Mutating a minibinder against a DUF1653 domain-containing protein

The starting design is a 91-residue minibinder that lays its second helix and part of its sheet against a DUF1653 domain-containing protein from Burkholderiaceae. All structures here are computed, and the effects on binding are estimates that no experiment has tested.

Target sequence: MQDTDIDAIRQAFALVGEFGEGKTPRYKVASEAEALKLATHRHYKGGLYRRIFEAKHSEIDEIMTVYVHIWPHDTSPWVRPAEMFHGRLEDERVRFAPLAGS

Starting binder: RSAAEYRRSAFLILRLDPETGEIRVLRADKLEGSAERVEQAVEWMRSIRRIAREHGVRLLSLKAYIGPKRAAVEVVVRHKGQEHPFLFELQ

In silico complex, binder last:
Amino acid sequence: MQDTDIDAIRQAFALVGEFGEGKTPRYKVASEAEALKLATHRHYKGGLYRRIFEAKHSEIDEIMTVYVHIWPHDTSPWVRPAEMFHGRLEDERVRFAPLAGS
Amino acid sequence: RSAAEYRRSAFLILRLDPETGEIRVLRADKLEGSAERVEQAVEWMRSIRRIAREHGVRLLSLKAYIGPKRAAVEVVVRHKGQEHPFLFELQ
């Protein structure tokens, strides 16, 4: 893409997002087995989750974990302090246990 | 729908640094909505940065506004001495 008209730049940016539409709708699963292929962690209450990325919060001096609930039931997004996501409960159980290969 | 409207309804606001590609969280409220939109918005921002760098387009800002019902990516481009905000709505 050359240094051209601003409308051409806008259209290029729009197209790259529109053609990527099929890359992400995969968290809806039909079984625990399918969820396990996507999950990275198991919550101590048994639910399956995927950690997507971690990022520093610009206003609070904290690193945040962005993750999703996959199974059971409906999927949902979550953002929590990384210390909480990787931490233990007061009784020392791991809150989100990494799965093999995660 | 304007960037301001998306910002007001967002539970998650992300900024991607055009120079480094690093993502930062600007807002993280109690979340509801689509897990897919979070990842979709991040991927869209990353693709825009990649294309802009490959073709010498100067980016000033890349942000995602993710709300319970809708999400958008905002891009600010500097082109020929002018700033141009674009807003791309997710389905």

The binder's Trp44, Ile48, Ile51, Phe86 and Phe88 gather around a target helix bearing Phe13. Binder strand 2 pairs, through the backbone of Val25, with target Lys56 and Ser58, while the early turns of binder helix 2 meet the target loop around Tyr27. Each mutant is made from and compared with the template, meaning the best binder so far.

What happens when loop residue Gly33 changes to Arg and Trp44, in helix 2, to Lys?

Result: The mutant comes out behind in the prediction. Gly33 only grazes target Pro77, but Trp44 lies against target Ala14 and Gly17 and hydrogen-bonds to the backbone of Phe13. Lysine is probably a poor substitute for that flat ring, though the mutant cannot be placed reliably and either mutation could be responsible.

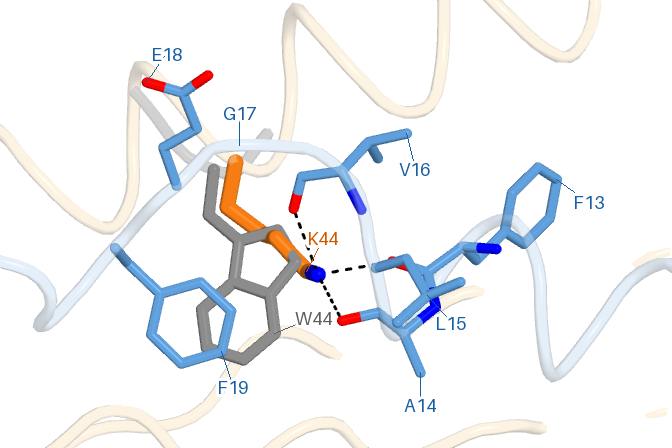
Trp44 to Lys beside target residues Phe13 through Phe19, with the old side chain gray, the new one orange and the target's residues blue. Here and below, any dashes link polar atoms that lie close in one sampled model; the text goes by what most predictions agree on, which may be fewer bonds.

How does Ile48 to Trp, one turn along helix 2, fare?

Result: It is predicted to weaken binding. Ile48 touches target Phe13; tryptophan keeps that contact, bonds to the same residue's backbone and reaches target Val16. However, binder Trp44 loses its own bond to that backbone and binder Leu59 leaves target Phe13, suggesting that the large ring displaces its neighbors.

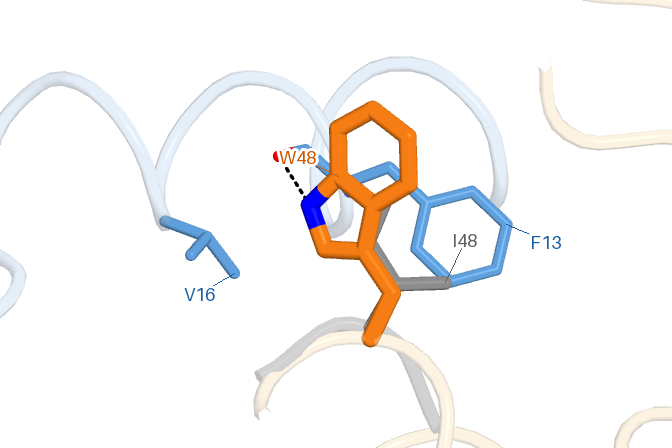
Ile48 to Trp, with target Phe13 and Val16.

What follows from Ile23 to Leu in strand 2 and Ile51 to Leu in helix 2?

Result: The pair is predicted to strengthen binding, and both mutations enter the template. Leu23 keeps target Phe53 and adds Ala55, while Leu51 keeps target Phe13 and trades Val16 for Ala12. Moving a branch point may improve the fit without adding bulk, but the two contributions are not separated.

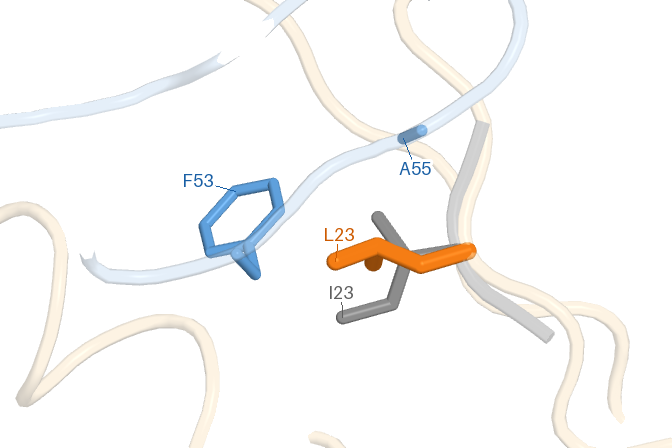
Ile23 to Leu, with target Phe53 and Ala55.

What about two loop mutations, Lys80 to Asn and Gln91 to Arg?

Result: The prediction is essentially unchanged, so the template stays. Unlike the lysine, Asn80 finds a steady partner, hydrogen-bonding to target Gln2, and position 91 skims target Glu21 either way. A bond so near the target's chain end may be too exposed to add much.

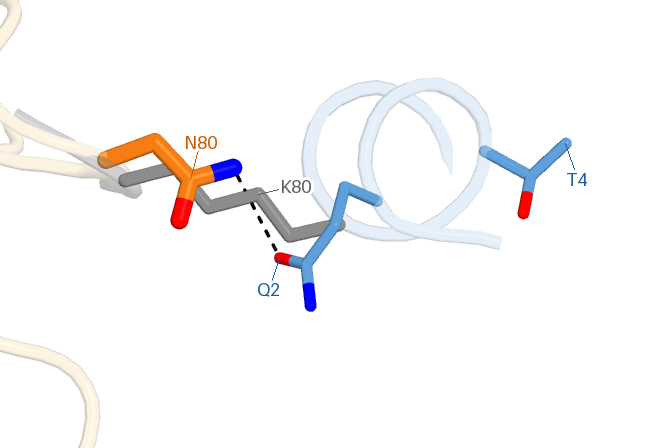
Lys80 to Asn, with target Gln2 and Thr4.

How do Glu36 to Thr in helix 2 and His84 to Ile in strand 5 affect binding?

Result: Weaker binding is predicted. Glu36 rests against target Arg26 and Tyr27 and hydrogen-bonds to the latter's backbone, whereas the shorter threonine hardly reaches that loop. Position 84 touches target Ile6 in both forms, so Thr36 is the likelier cause.

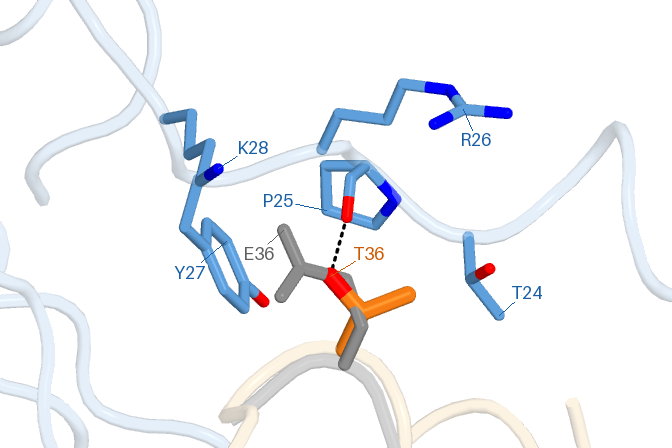
Glu36 to Thr, with target residues Thr24 through Lys28.

Suppose Ser47 in helix 2 changes to Arg, and His84 to Tyr?

Result: The mutant comes out level in the prediction and is not kept. Arg47 retains serine's contact with target Val16, bonds to its backbone and reaches target Phe19, while Tyr84 stays on target Ile6. The cost of ordering a long, flexible arginine may cancel the added contacts.

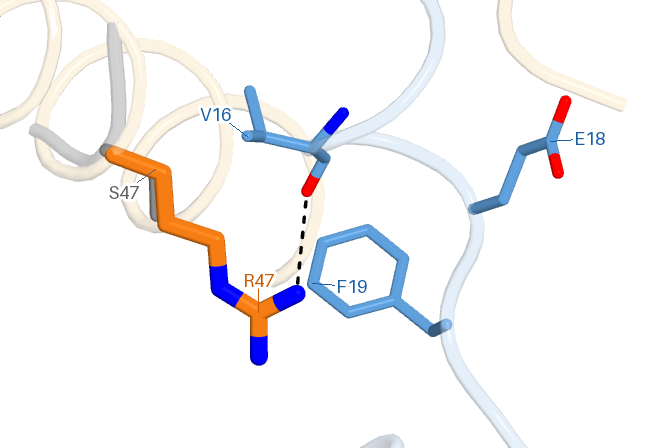
Ser47 to Arg, with target Val16, Glu18 and Phe19.

What is the effect of returning Leu23 to Ile while changing loop residue Lys30 to Asp?

Result: Predicted binding holds steady, and the template keeps Leu23 and Lys30. Both isomers at 23 meet target Phe53 and Ala55 here, and neither residue at 30 has a lasting target contact. This hints that Leu51 mattered more in the earlier pair, without isolating it.

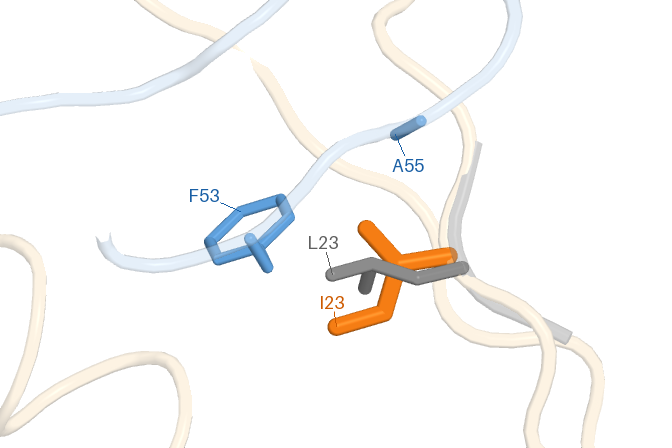
Leu23 to Ile, with target Phe53 and Ala55.

How does the binder respond to Arg24 to Met in strand 2 with Val38 to Phe in helix 2?

Result: It falls behind in the prediction. Met24 removes a positive charge near target Lys56 and touches Ser58 instead. Phe38 presses on target Val66 and Pro77, which valine only brushes. These changes look helpful, so the contacts explain little, although binder Val25 does lose hold of target Met64.

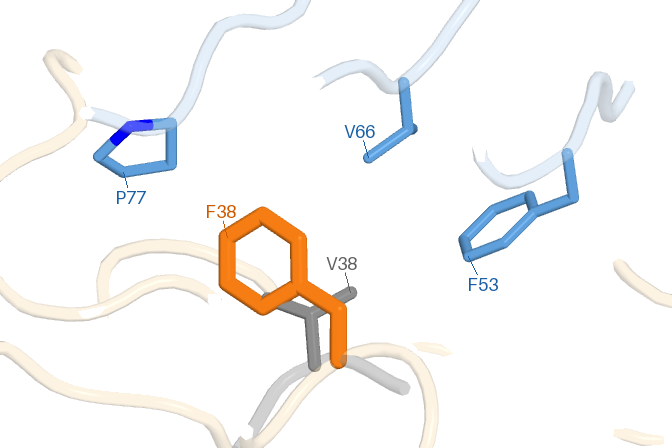
Val38 to Phe, with target Phe53, Val66 and Pro77.

What if Ser9 to Asp, in helix 1, accompanies His84 to Tyr?

Result: No real change is predicted, and neither is kept. Position 9 makes no steady target contact before or after, and tyrosine again takes histidine's place on target Ile6. Either ring seems to serve there.

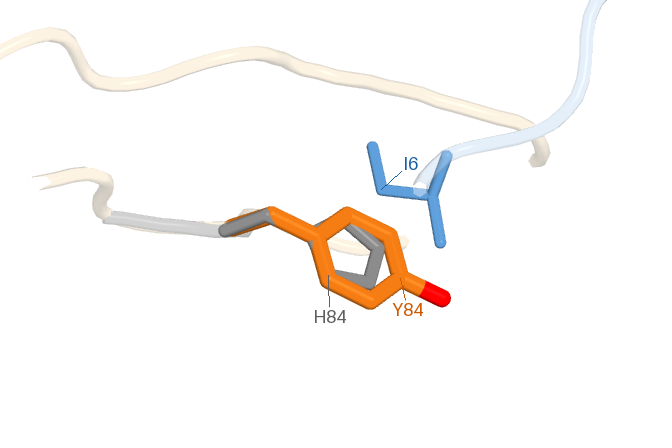
His84 to Tyr, with target Ile6.

Where do Val42 to Glu in helix 2 and Phe86 to Trp in strand 5 leave the design?

Result: It ties in the prediction, and the template stands. Glu42 touches target Phe53 as valine does, perhaps through its nonpolar stem. Trp86 covers the same target patch as phenylalanine, formed by Ile6, Ile9, Arg10 and Phe13.

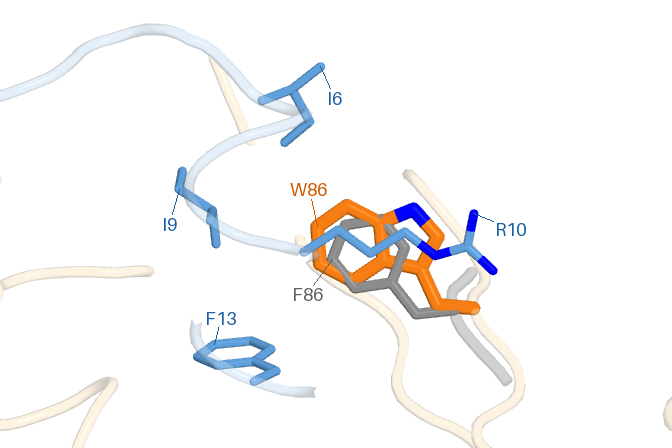
Phe86 to Trp, with target Ile6, Ile9, Arg10 and Phe13.

What does Val25 to Ile do in strand 2?

Result: This mutant comes out far ahead in the prediction and becomes the template. Ile25 preserves the backbone bonds to target Lys56 and Ser58 and the contacts with target His57 and Met64, and now reaches Ala55 as well. Its extra carbon probably fills a gap beside the paired strands, while its beta branching still suits a sheet. Elsewhere, binder His55 and Val57 pick up target Met1.

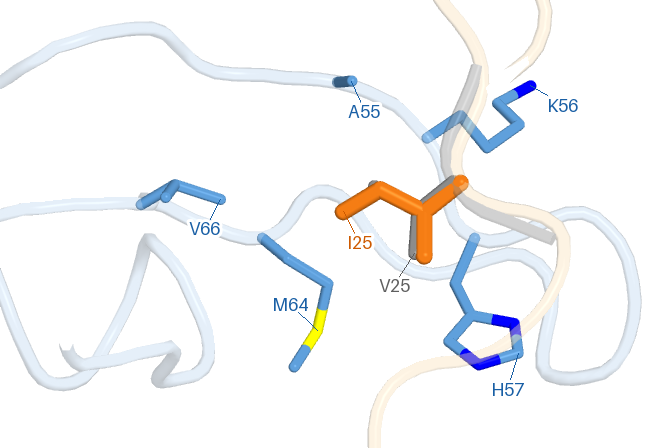
Val25 to Ile, with target Ala55, Lys56, His57, Met64 and Val66.

How does loop mutation Asp29 to Gly fare together with Val38 to Leu?

Result: Stronger binding is predicted, and both are carried forward. Leu38 settles against target Val66, which valine scarcely reaches, although a few contacts elsewhere lapse, including that of binder Val42 with target Phe53. Position 29 only grazes target Val79 in either form. The longer side chain, a freer loop or the removed charge could each contribute.

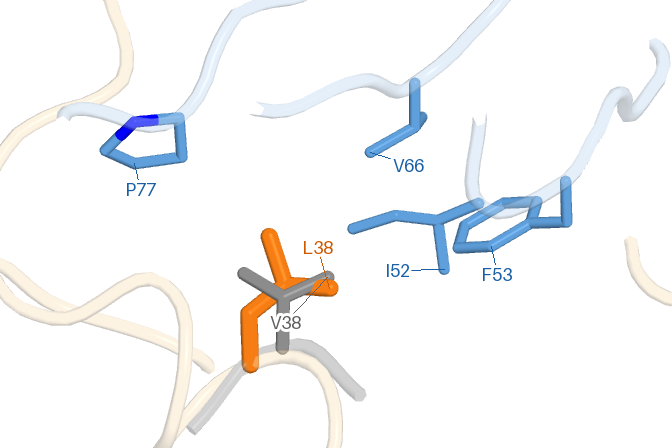
Val38 to Leu, with target Ile52, Phe53, Val66 and Pro77.

What comes of Arg27 to Ala in strand 2?

Result: The prediction puts it behind the template. Both residues make only glancing contact with target His57, so the contacts do not explain the loss.

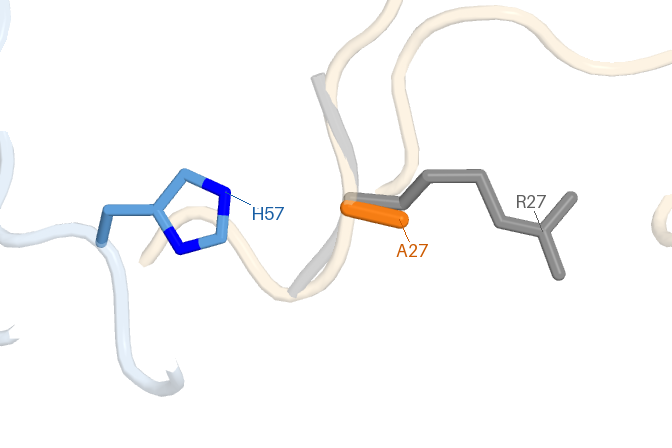
Arg27 to Ala, with target His57.

And Arg24 to Lys, on the same strand?

Result: The two designs are about even in the prediction, so Arg24 stays. Arginine lies against the like-charged target Lys56, while lysine hardly touches it. Any relief of repulsion may be offset by lost packing.

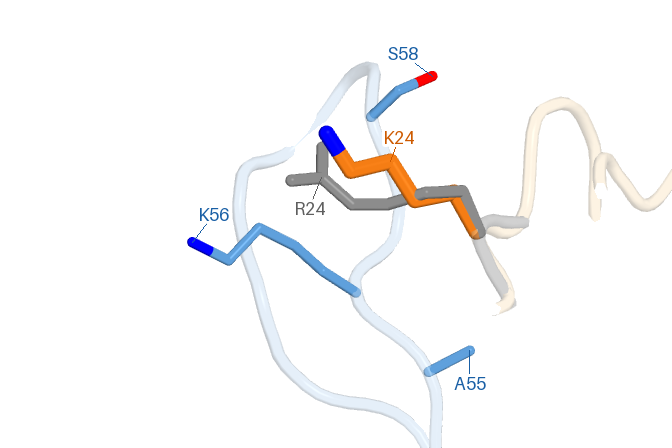
Arg24 to Lys, with target Ala55, Lys56 and Ser58.

What happens with Ile25 to Ala plus Glu39 to Arg in helix 2?

Result: The pair is predicted to weaken binding greatly, and the mutant has no reliable modeled position. Alanine lacks the bulk that Ile25 sets against target Ala55, His57 and Met64. Arginine reverses the charge of Glu39, which hydrogen-bonds to target Tyr27 and touches target Thr24, Pro25 and Ile52. Both changes plausibly hurt, in unknown shares.

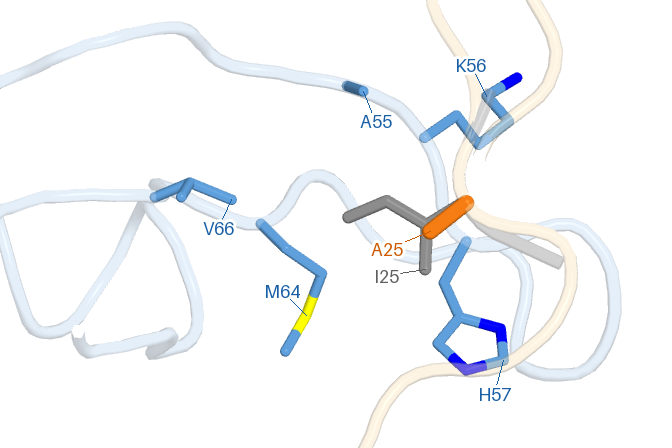
Ile25 to Ala, overlaid on the template's pose, with target Ala55, Lys56, His57, Met64 and Val66.

How does Leu38 to Ile compare?

Result: It makes little predicted difference, and Leu38 remains. Isoleucine exchanges target Val66 for Phe53 and Pro77, suggesting that this nonpolar patch accepts a medium aliphatic side chain in more than one arrangement.

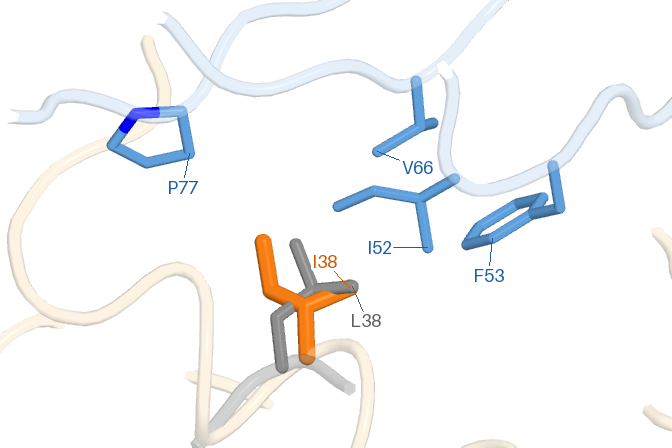
Leu38 to Ile, with target Ile52, Phe53, Val66 and Pro77.

What do Glu36 to Val and Glu39 to Met do together?

Result: They leave the mutant far behind in the prediction. Val36 loses target Arg26 and Tyr27 and merely brushes Thr24. Met39 still touches target Tyr27 and Ile52, but neither new residue hydrogen-bonds to the tyrosine. This loop appears to need polar partners, with nonpolar contact a poor replacement.

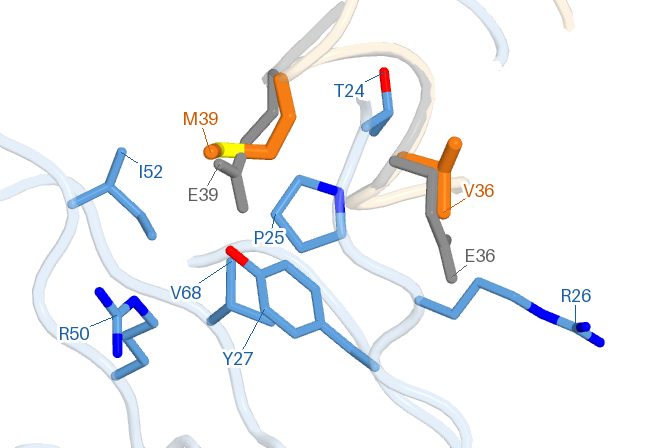
Glu39 to Met and Glu36 to Val, with target Thr24 through Tyr27, Arg50, Ile52 and Val68.

What about Ala35 to Leu in helix 2, combined with Leu38 to Val?

Result: Much weaker binding is predicted. Ala35 nestles against target Tyr27 and Val68, whereas leucine meets target Pro77 instead, and position 38 moves from target Val66 to Phe53. Binder Glu36 also loses its hydrogen bond to target Tyr27, and binder Glu39 its packing there. Extra bulk at 35 may push the helix off the loop, though Val38 could share the blame.

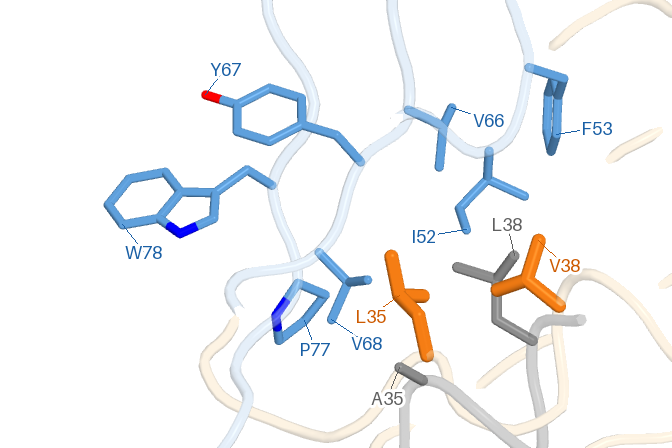
Ala35 to Leu and Leu38 to Val, with target residues including Phe53, Val66, Val68 and Pro77.

How do Ile48 to Phe and, in strand 5, Phe88 to Leu turn out?

Result: Binding is predicted to weaken sharply. Phe48 leaves target Phe13 for Ala12 and Val16, while Leu88 keeps target Phe13 but gives up Arg10 and Ala14. Binder Trp44 loses its hydrogen bond and its seat on target Ala14 and Gly17. As with Trp48, a ring here seems to dislodge Trp44, and the smaller Leu88 may add to the loss.

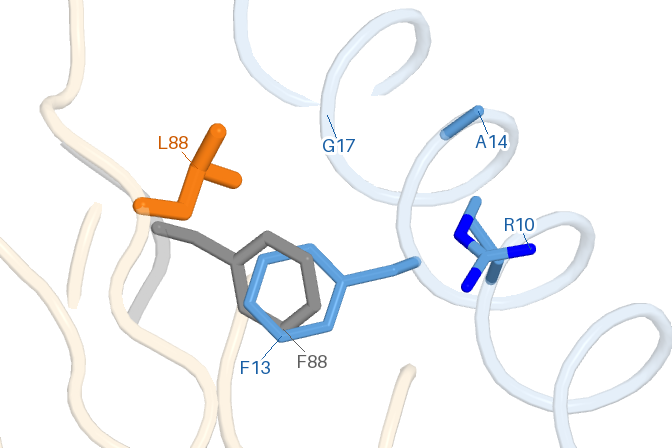
Phe88 to Leu, with target Arg10, Phe13, Ala14 and Gly17.

The best design overall carries Ile23 to Leu, Val25 to Ile, Asp29 to Gly, Val38 to Leu and Ile51 to Leu. It comes out far ahead of the start in the prediction, with a confidently modeled interface.

Final binder: RSAAEYRRSAFLILRLDPETGELRILRAGKLEGSAERLEQAVEWMRSIRRLAREHGVRLLSLKAYIGPKRAAVEVVVRHKGQEHPFLFELQ

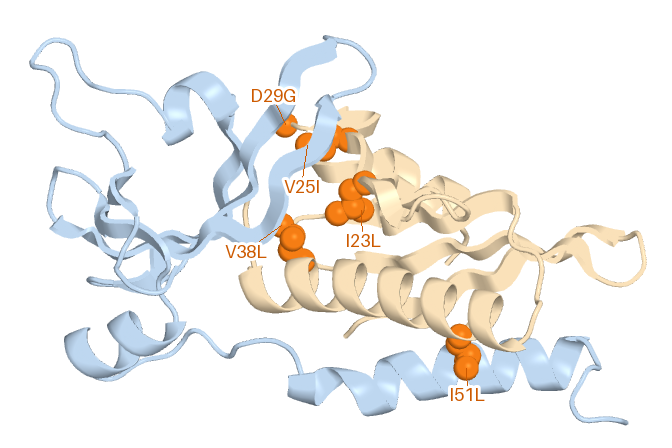
The final complex, with the target pale blue, the binder pale orange and side chains that differ from the start as orange spheres.

The predictions favor a binder that holds three parts of this target. Along the target strand bearing Lys56, they favor backbone pairing with isoleucine at binder position 25, the clearest single gain. Nearby, leucine or isoleucine suits binder positions 23 and 38, and arginine is preferred to alanine at 27. At the target's Tyr27 loop, they favor a small binder Ala35 and hydrogen-bonding glutamates at 36 and 39. Around target Phe13, they favor binder Trp44, aliphatic Ile48 and Leu51, and aromatic rings at 86 and 88. Many of these preferences rest on paired mutations.

The same predictions argue against rings at binder position 48, more bulk at 35, less at 25 or 88, and replacement of the hydrogen-bonding side chains at 36, 39 and 44. Extra polar contacts at the rim bring no clear predicted benefit, and any new contact has to be weighed against those it displaces.